The target is the protein component of ribonuclease P from Thermodesulfobacteriales.

Target sequence: MSRVSGPHEYPVRTQDSEEPAPQGALATHGLKDLKGEGLSRAERLSRKRDFERVFRKGKRMDLPYLRVVYAPNEFPFRRIGFAVSKKVGKAVVRNRIKRLLREVFRRNKDLFPPGCDLVFIPRREILRLGPEELARELARAFGKRC

Starting binder sequence: PEEIEEKIQTLLQEAEEKFYRKADDDDDEEDDPIYYVIKMLMMEIKEAIKKKENPEEALKLAELVLEIL

All structures and binding effects described here are computed predictions, not laboratory measurements.

## Candidate 1

What does editing the binder's Tyr36 to Arg do to the strength of the complex?

It is predicted to strengthen it. The starting design has no reliable placement on the target, whereas this candidate docks with Arg36, in helix 2, against the target's Lys48. Both are positively charged, so that contact does not readily explain the gain. This candidate becomes the baseline, the best design so far, on which further edits are made.

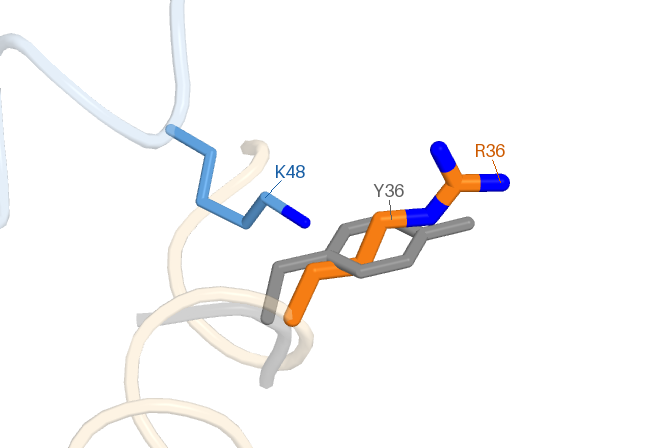
Tyr36 to Arg beside the target's Lys48, with the old side chain gray, the new one orange and the target blue. The close-ups each come from a single predicted structure, whose polar contacts are dashed; only those that persist from model to model count as bonds in the text.

## Candidate 2

Is there any binding benefit from Arg36 to Tyr with Leu69 to Asp?

None; the pair is a large predicted liability. In the baseline, Arg36 rests against the target's Lys48, and the terminal Leu69 grazes the target's Ser85 and Lys87. The candidate has no dependable docking. Restoring the starting tyrosine may be enough to cause this, but Asp69 could contribute.

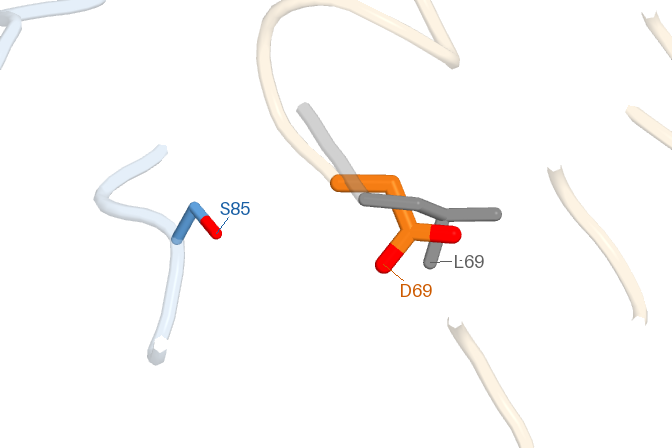
Leu69 to Asp, with the target's Ser85.

## Candidate 3

Does the candidate with Lys22 to Met and Lys60 to Arg outperform the baseline?

No, it is predicted to bind far worse. The binder's loop residue Lys22 lies against the target's Lys86, and Lys60 in helix 3 brushes the target's Arg60. Such modest contacts do not explain why the edited binder has no clear placement.

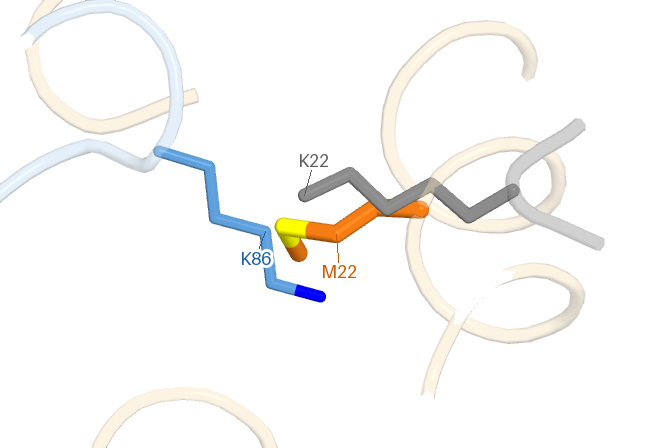
Lys22 to Met near the target's Lys86, with the candidate laid onto the baseline's pose.

## Candidate 4

What do Leu41 to Lys and Leu66 to Asp do to the interaction?

They are predicted to loosen it greatly, leaving no trustworthy bound arrangement. Leu41 in helix 2 sits against the target's Phe55, while Leu66 in helix 3 only skims the target's Lys87. Putting a charge on a hydrophobic contact is a plausible cause, though neither edit is tested alone.

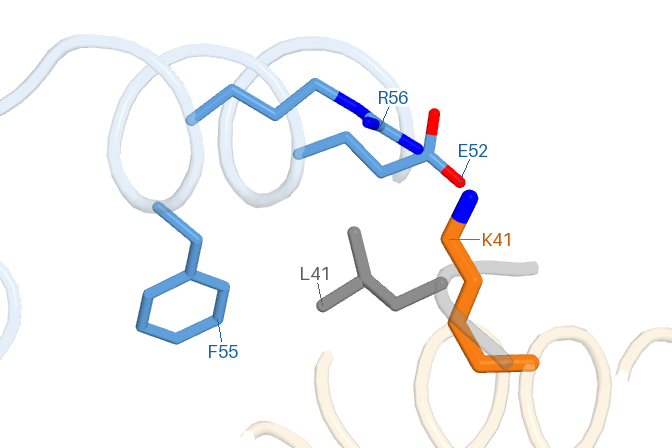
Leu41 to Lys, with the target's Glu52, Phe55 and Arg56.

## Candidate 5

Should Glu30 to Gln, Asp31 to Tyr and Leu41 to Tyr be carried forward?

No; they seem to undermine predicted binding severely. In the baseline's helix 2, Glu30 forms salt bridges with the target's Lys86 and Arg94, Asp31 grazes its Lys98, and Leu41 meets its Phe55. Removing two acids from beside a basic surface, or enlarging the leucine, could each explain why docking becomes uncertain.

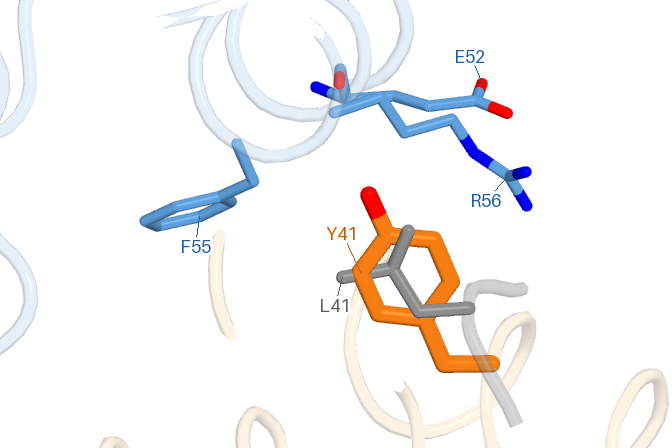
Leu41 to Tyr, with the target's Glu52, Phe55 and Arg56.

## Candidate 6

How do Glu30 to Trp, Tyr35 to Glu and Leu41 to Asn affect the strength of the complex?

They weaken it sharply in the prediction, and no convincing placement remains. Tryptophan cannot reproduce Glu30's salt bridges, Tyr35 gives up its ring beside the target's Lys86, and polar asparagine is an unlikely partner for the target's Phe55. Their effects cannot be separated.

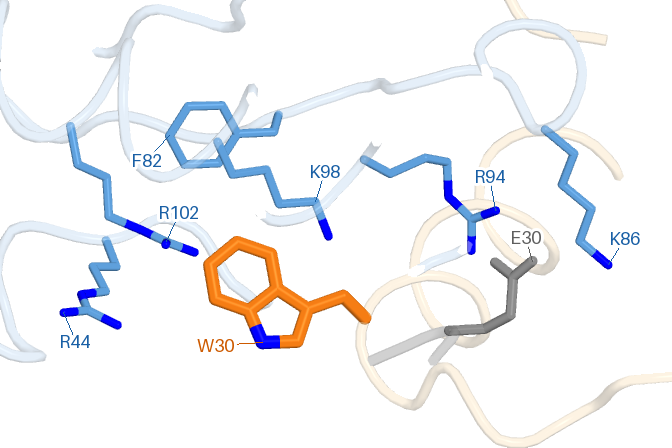
Glu30 to Trp, laid onto the baseline's pose, with target residues including Phe82, Lys86, Arg94 and Lys98.

## Candidate 7

Does binding gain anything from Leu66 to Met and Glu67 to Lys?

No, they are a major predicted liability. In helix 3, Leu66 hardly reaches the target's Lys87, but Glu67 forms a salt bridge with the target's Arg67. Turning that attraction into repulsion may be why the candidate lacks a reliable fit, although methionine's role is unknown.

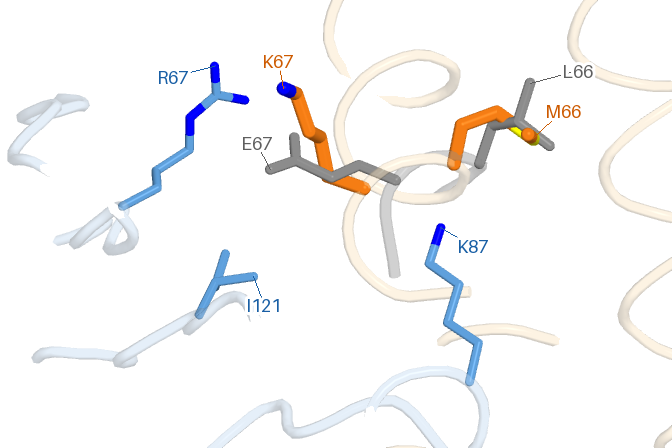
Glu67 to Lys and Leu66 to Met, with the target's Arg67, Lys87 and Ile121.

## Candidate 8

Do Asp27 to Glu, Glu30 to Asp and Glu44 to Met together beat the baseline?

No, predicted binding is on par, so the baseline stays. Binder loop position 27 loses its contacts with the target's Ala91 and Arg94, and Asp30 pairs with the target's Lys98 instead of Lys86 and Arg94. In helix 2, Met44 replaces a like-charge encounter with the target's Glu52 by packing, but gives up a salt bridge to its Arg56. Gains and losses may cancel.

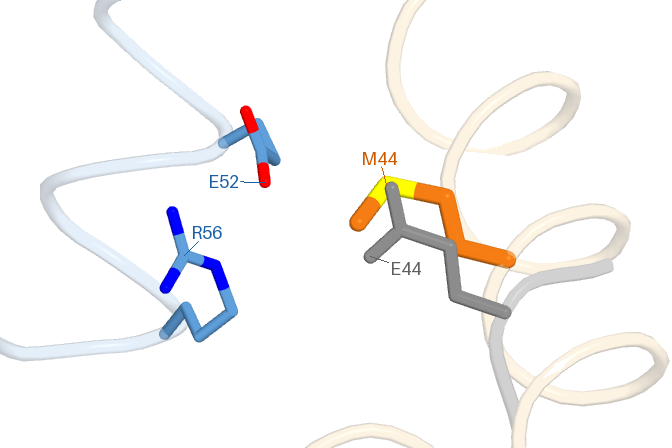
Glu44 to Met, with the target's Glu52 and Arg56.

## Candidate 9

What happens to the interaction with Glu30 to Phe and Leu64 to Lys?

It is expected to loosen greatly, with no well-defined complex. Phenylalanine cannot form Glu30's salt bridges, and lysine puts a charge where helix 3's Leu64 meets the target's Phe55. Either mismatch could be responsible.

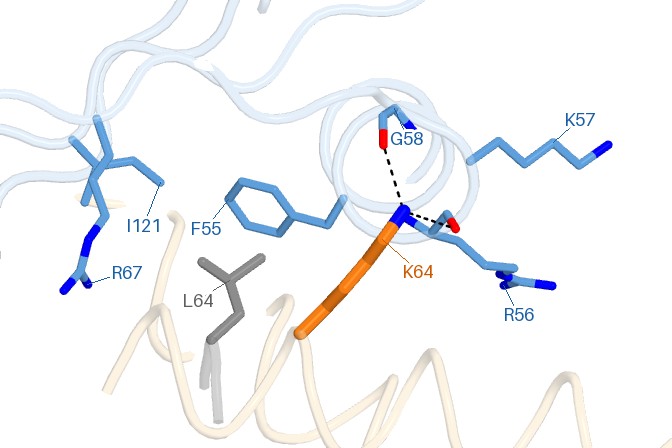
Leu64 to Lys, with target residues including Phe55, Arg56, Arg67 and Ile121.

## Candidate 10

Do Val37 to Thr and Leu64 to Ile belong in the next round?

Yes; they boost predicted binding and join the baseline. Thr37 in helix 2 keeps valine's contacts with the target's Lys48, Phe51 and Phe55, and Ile64 stays on that same Phe55. Elsewhere, the binder's Asp26 gains a salt bridge to the target's Arg94, while Glu57 and Glu67 settle against the target's Arg56 and Ile121, respectively. These similarly sized replacements may subtly reseat the helices.

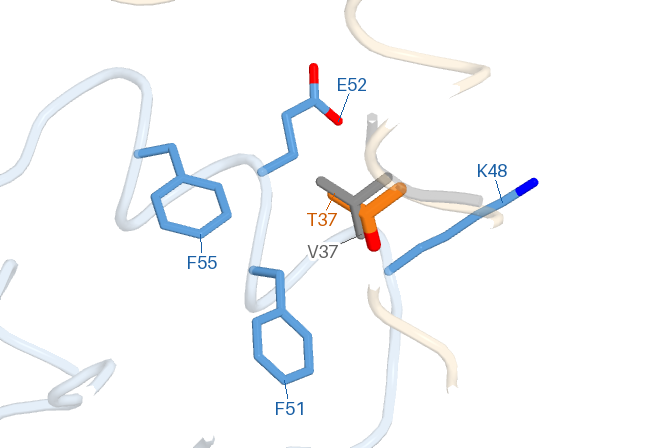
Val37 to Thr, with the target's Lys48, Phe51, Glu52 and Phe55.

## Candidate 11

What does Pro33 to Leu do to the strength of the complex?

It strengthens the modelled complex and is kept. Pro33, early in helix 2, touches the target's Ser46 and Phe51; leucine also reaches its Arg47 and Lys48, probably filling the space better. The binder's Asp27 gains salt bridges to the target's Lys86 and Arg94, and Glu30 hydrogen-bonds to the target's Phe82 backbone, although the binder's Asp32 and Glu57 lose salt bridges.

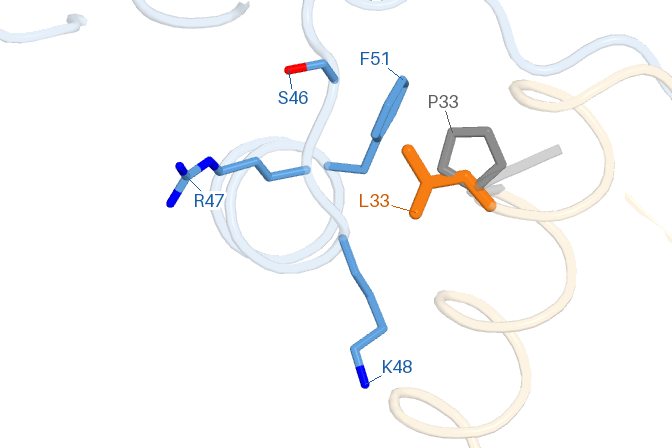
Pro33 to Leu, with the target's Ser46, Arg47, Lys48 and Phe51.

## Candidate 12

Is there any binding benefit from Glu44 to Trp?

No benefit and no harm are predicted, and the edit is not kept. Glu44 is attracted to the target's Arg56 but lies near its like-charged Glu52. Tryptophan removes both effects and leans on that arginine instead, apparently an even trade.

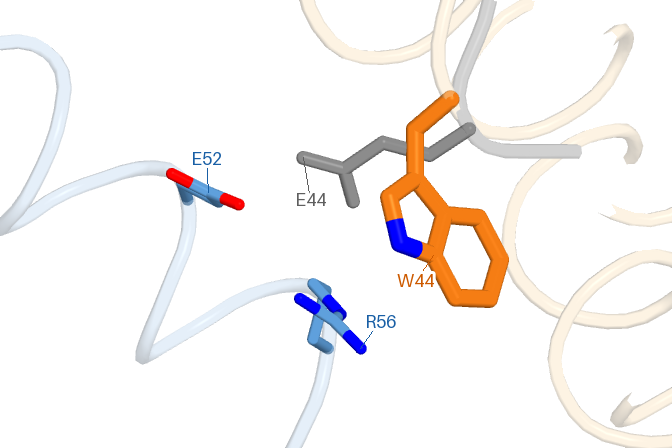
Glu44 to Trp, with the target's Glu52 and Arg56.

## Candidate 13

Does combining Lys60 to Gly, Leu61 to Val and Val65 to Ile outperform the baseline?

Yes, it is predicted to bind better, and all three helix 3 edits are kept. Gly60 removes a positive charge near the target's Arg60 and hydrogen-bonds to it through the backbone. Val61 keeps contact with the target's Arg56 but leaves its Phe55, and binder position 65 has no steady contact before or after. Smaller side chains may let the helix sit closer, but no edit is isolated.

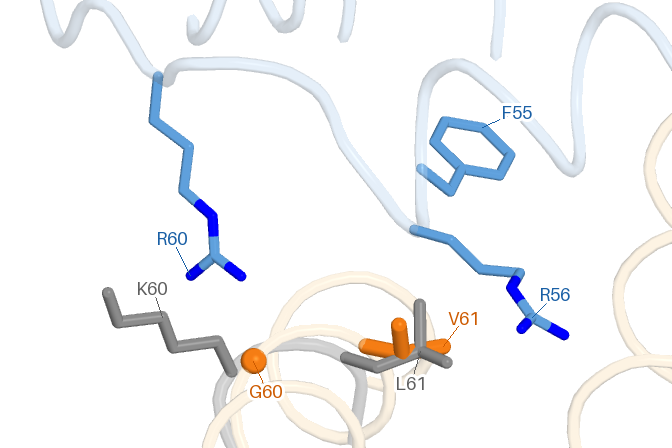
Leu61 to Val and Lys60 to Gly, with the target's Phe55, Arg56 and Arg60.

## Candidate 14

What does Asp28 to Glu do to the interaction?

It loosens the predicted interaction. The binder's loop residue Asp28 forms a salt bridge with the target's Lys98, whereas the longer glutamate hydrogen-bonds to the target's Asn95 instead. The charge is unchanged, so reach appears to matter.

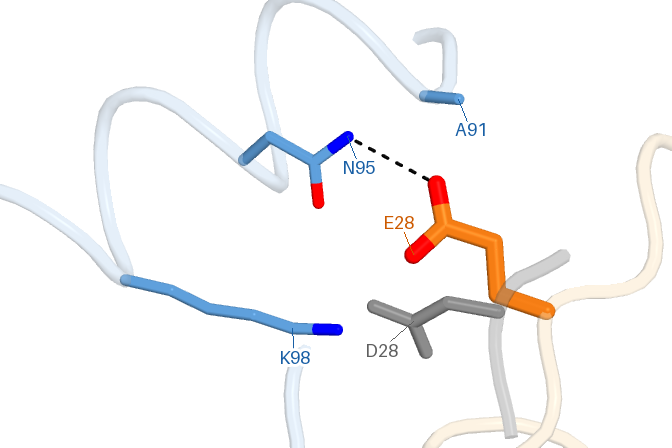
Asp28 to Glu, with the target's Ala91, Asn95 and Lys98.

## Candidate 15

Should Asp25 to Glu go into the next round?

It is optional; predicted binding seems unaffected, and the baseline keeps Asp25. This loop position trades a salt bridge with the target's Arg94 for packing against its Lys86. Remaining beside a basic residue may soften the loss.

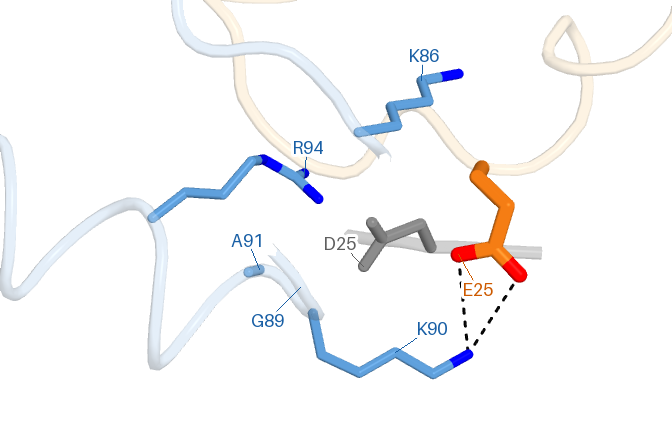
Asp25 to Glu, with target residues including Lys86, Ala91 and Arg94.

## Candidate 16

How do Glu57 to Tyr and Glu67 to Asn change the strength of the complex?

They are computed to weaken it. Tyr57 still lies against the target's Arg56 but cannot form glutamate's salt bridge. Asn67 replaces glancing contacts with packing and a hydrogen bond to the target's Arg67. Losing two helix 3 acids beside a basic surface may outweigh that gain.

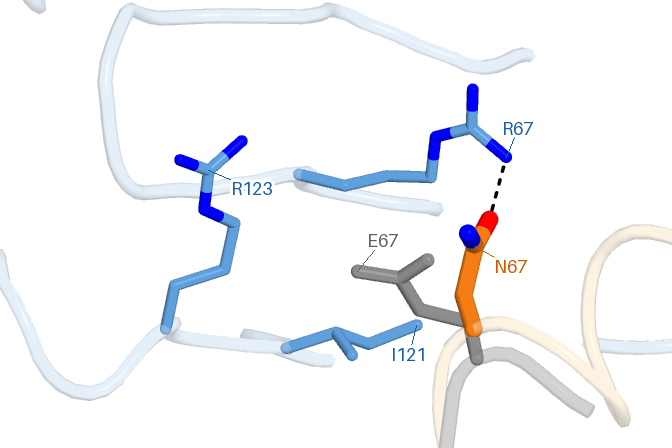
Glu67 to Asn, with the target's Arg67, Ile121 and Arg123.

## Candidate 17

Does binding benefit from Asp27 to Phe and Met40 to Leu?

Yes, a benefit is predicted, and both are kept. Phe27 gives up salt bridges to the target's Lys86 and Arg94 and lies against that lysine instead. Leu40, in helix 2, retains contact with the target's Glu52 and adds its Lys48, while the binder's Ile34 gains the target's Phe55. Better packing may compensate for the lost charge, though neither edit can be credited alone.

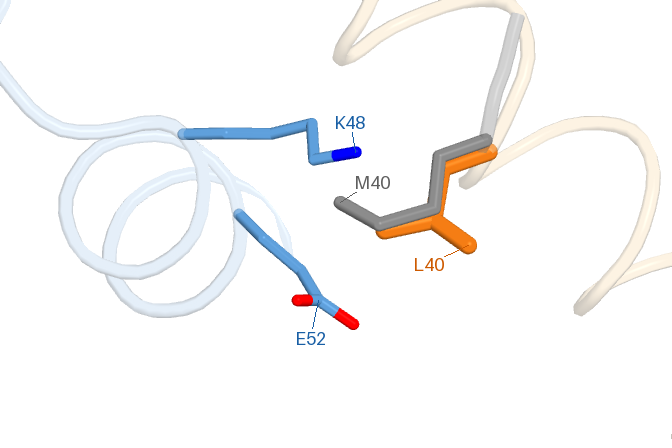
Met40 to Leu, with the target's Lys48 and Glu52.

## Candidate 18

Does the candidate with Asp28 to Glu and Glu44 to Trp outperform the baseline?

No, it is predicted to underperform. Glu28 again abandons the target's Lys98, here for its Ala91 and Asn95. Trp44 removes the like charge near the target's Glu52 and rests on its Arg56. The earlier single edits suggest that Glu28 is the costly one.

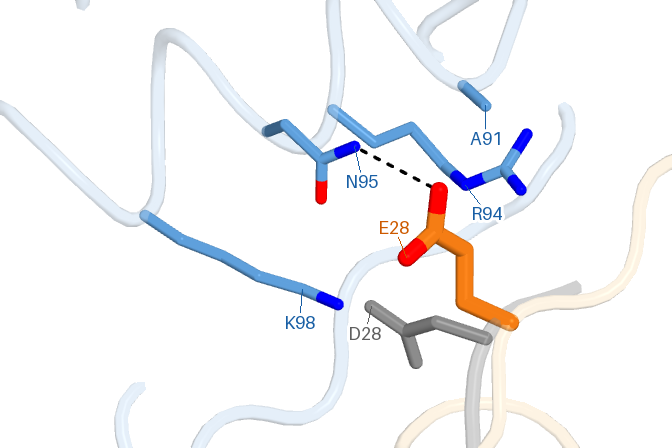
Asp28 to Glu, with the target's Ala91, Arg94, Asn95 and Lys98.

## The best design

Which design comes out ahead?

Candidate 17 does, with a confidently modelled interface and far better predicted binding than the start. It carries Asp27 to Phe, Pro33 to Leu, Tyr36 to Arg, Val37 to Thr, Met40 to Leu, Lys60 to Gly, Leu61 to Val, Leu64 to Ile and Val65 to Ile.

Final binder sequence: PEEIEEKIQTLLQEAEEKFYRKADDDFDEEDDLIYRTIKLLMMEIKEAIKKKENPEEALGVAEIILEIL

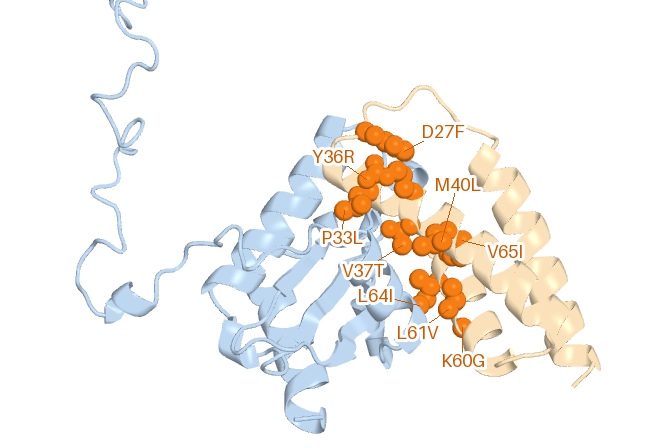
The final complex, with the target pale blue, the binder pale orange and side chains that differ from the start as orange spheres.

## What the target wants

What do the predictions favor in a binder?

They favor uncharged, mostly aliphatic side chains over the target's Phe51 and Phe55, supplied by the binder's Leu33, Ile34, Thr37, Leu41, Ile64 and Ile68. Around that patch they favor acids: the binder's Asp26, Asp28, Glu30 and Asp31 face the target's Arg94 and Lys98, while Glu57 and Glu63 face the target's Arg56, Lys57 and Arg60.

On the binder, they also prefer arginine to tyrosine at 36, for unclear reasons, and support small residues at 60 and 61 and hydrophobic ones at 27 and 40, though only as tested in combination. Positions 25 and 44 tolerate the replacements tried.

The predictions argue against lengthening the binder's Asp28. With less certainty, since these edits come in groups, they also discourage polar or charged residues at 41 and 64, removing the acid at 30 or 57, and placing a positive charge at 67.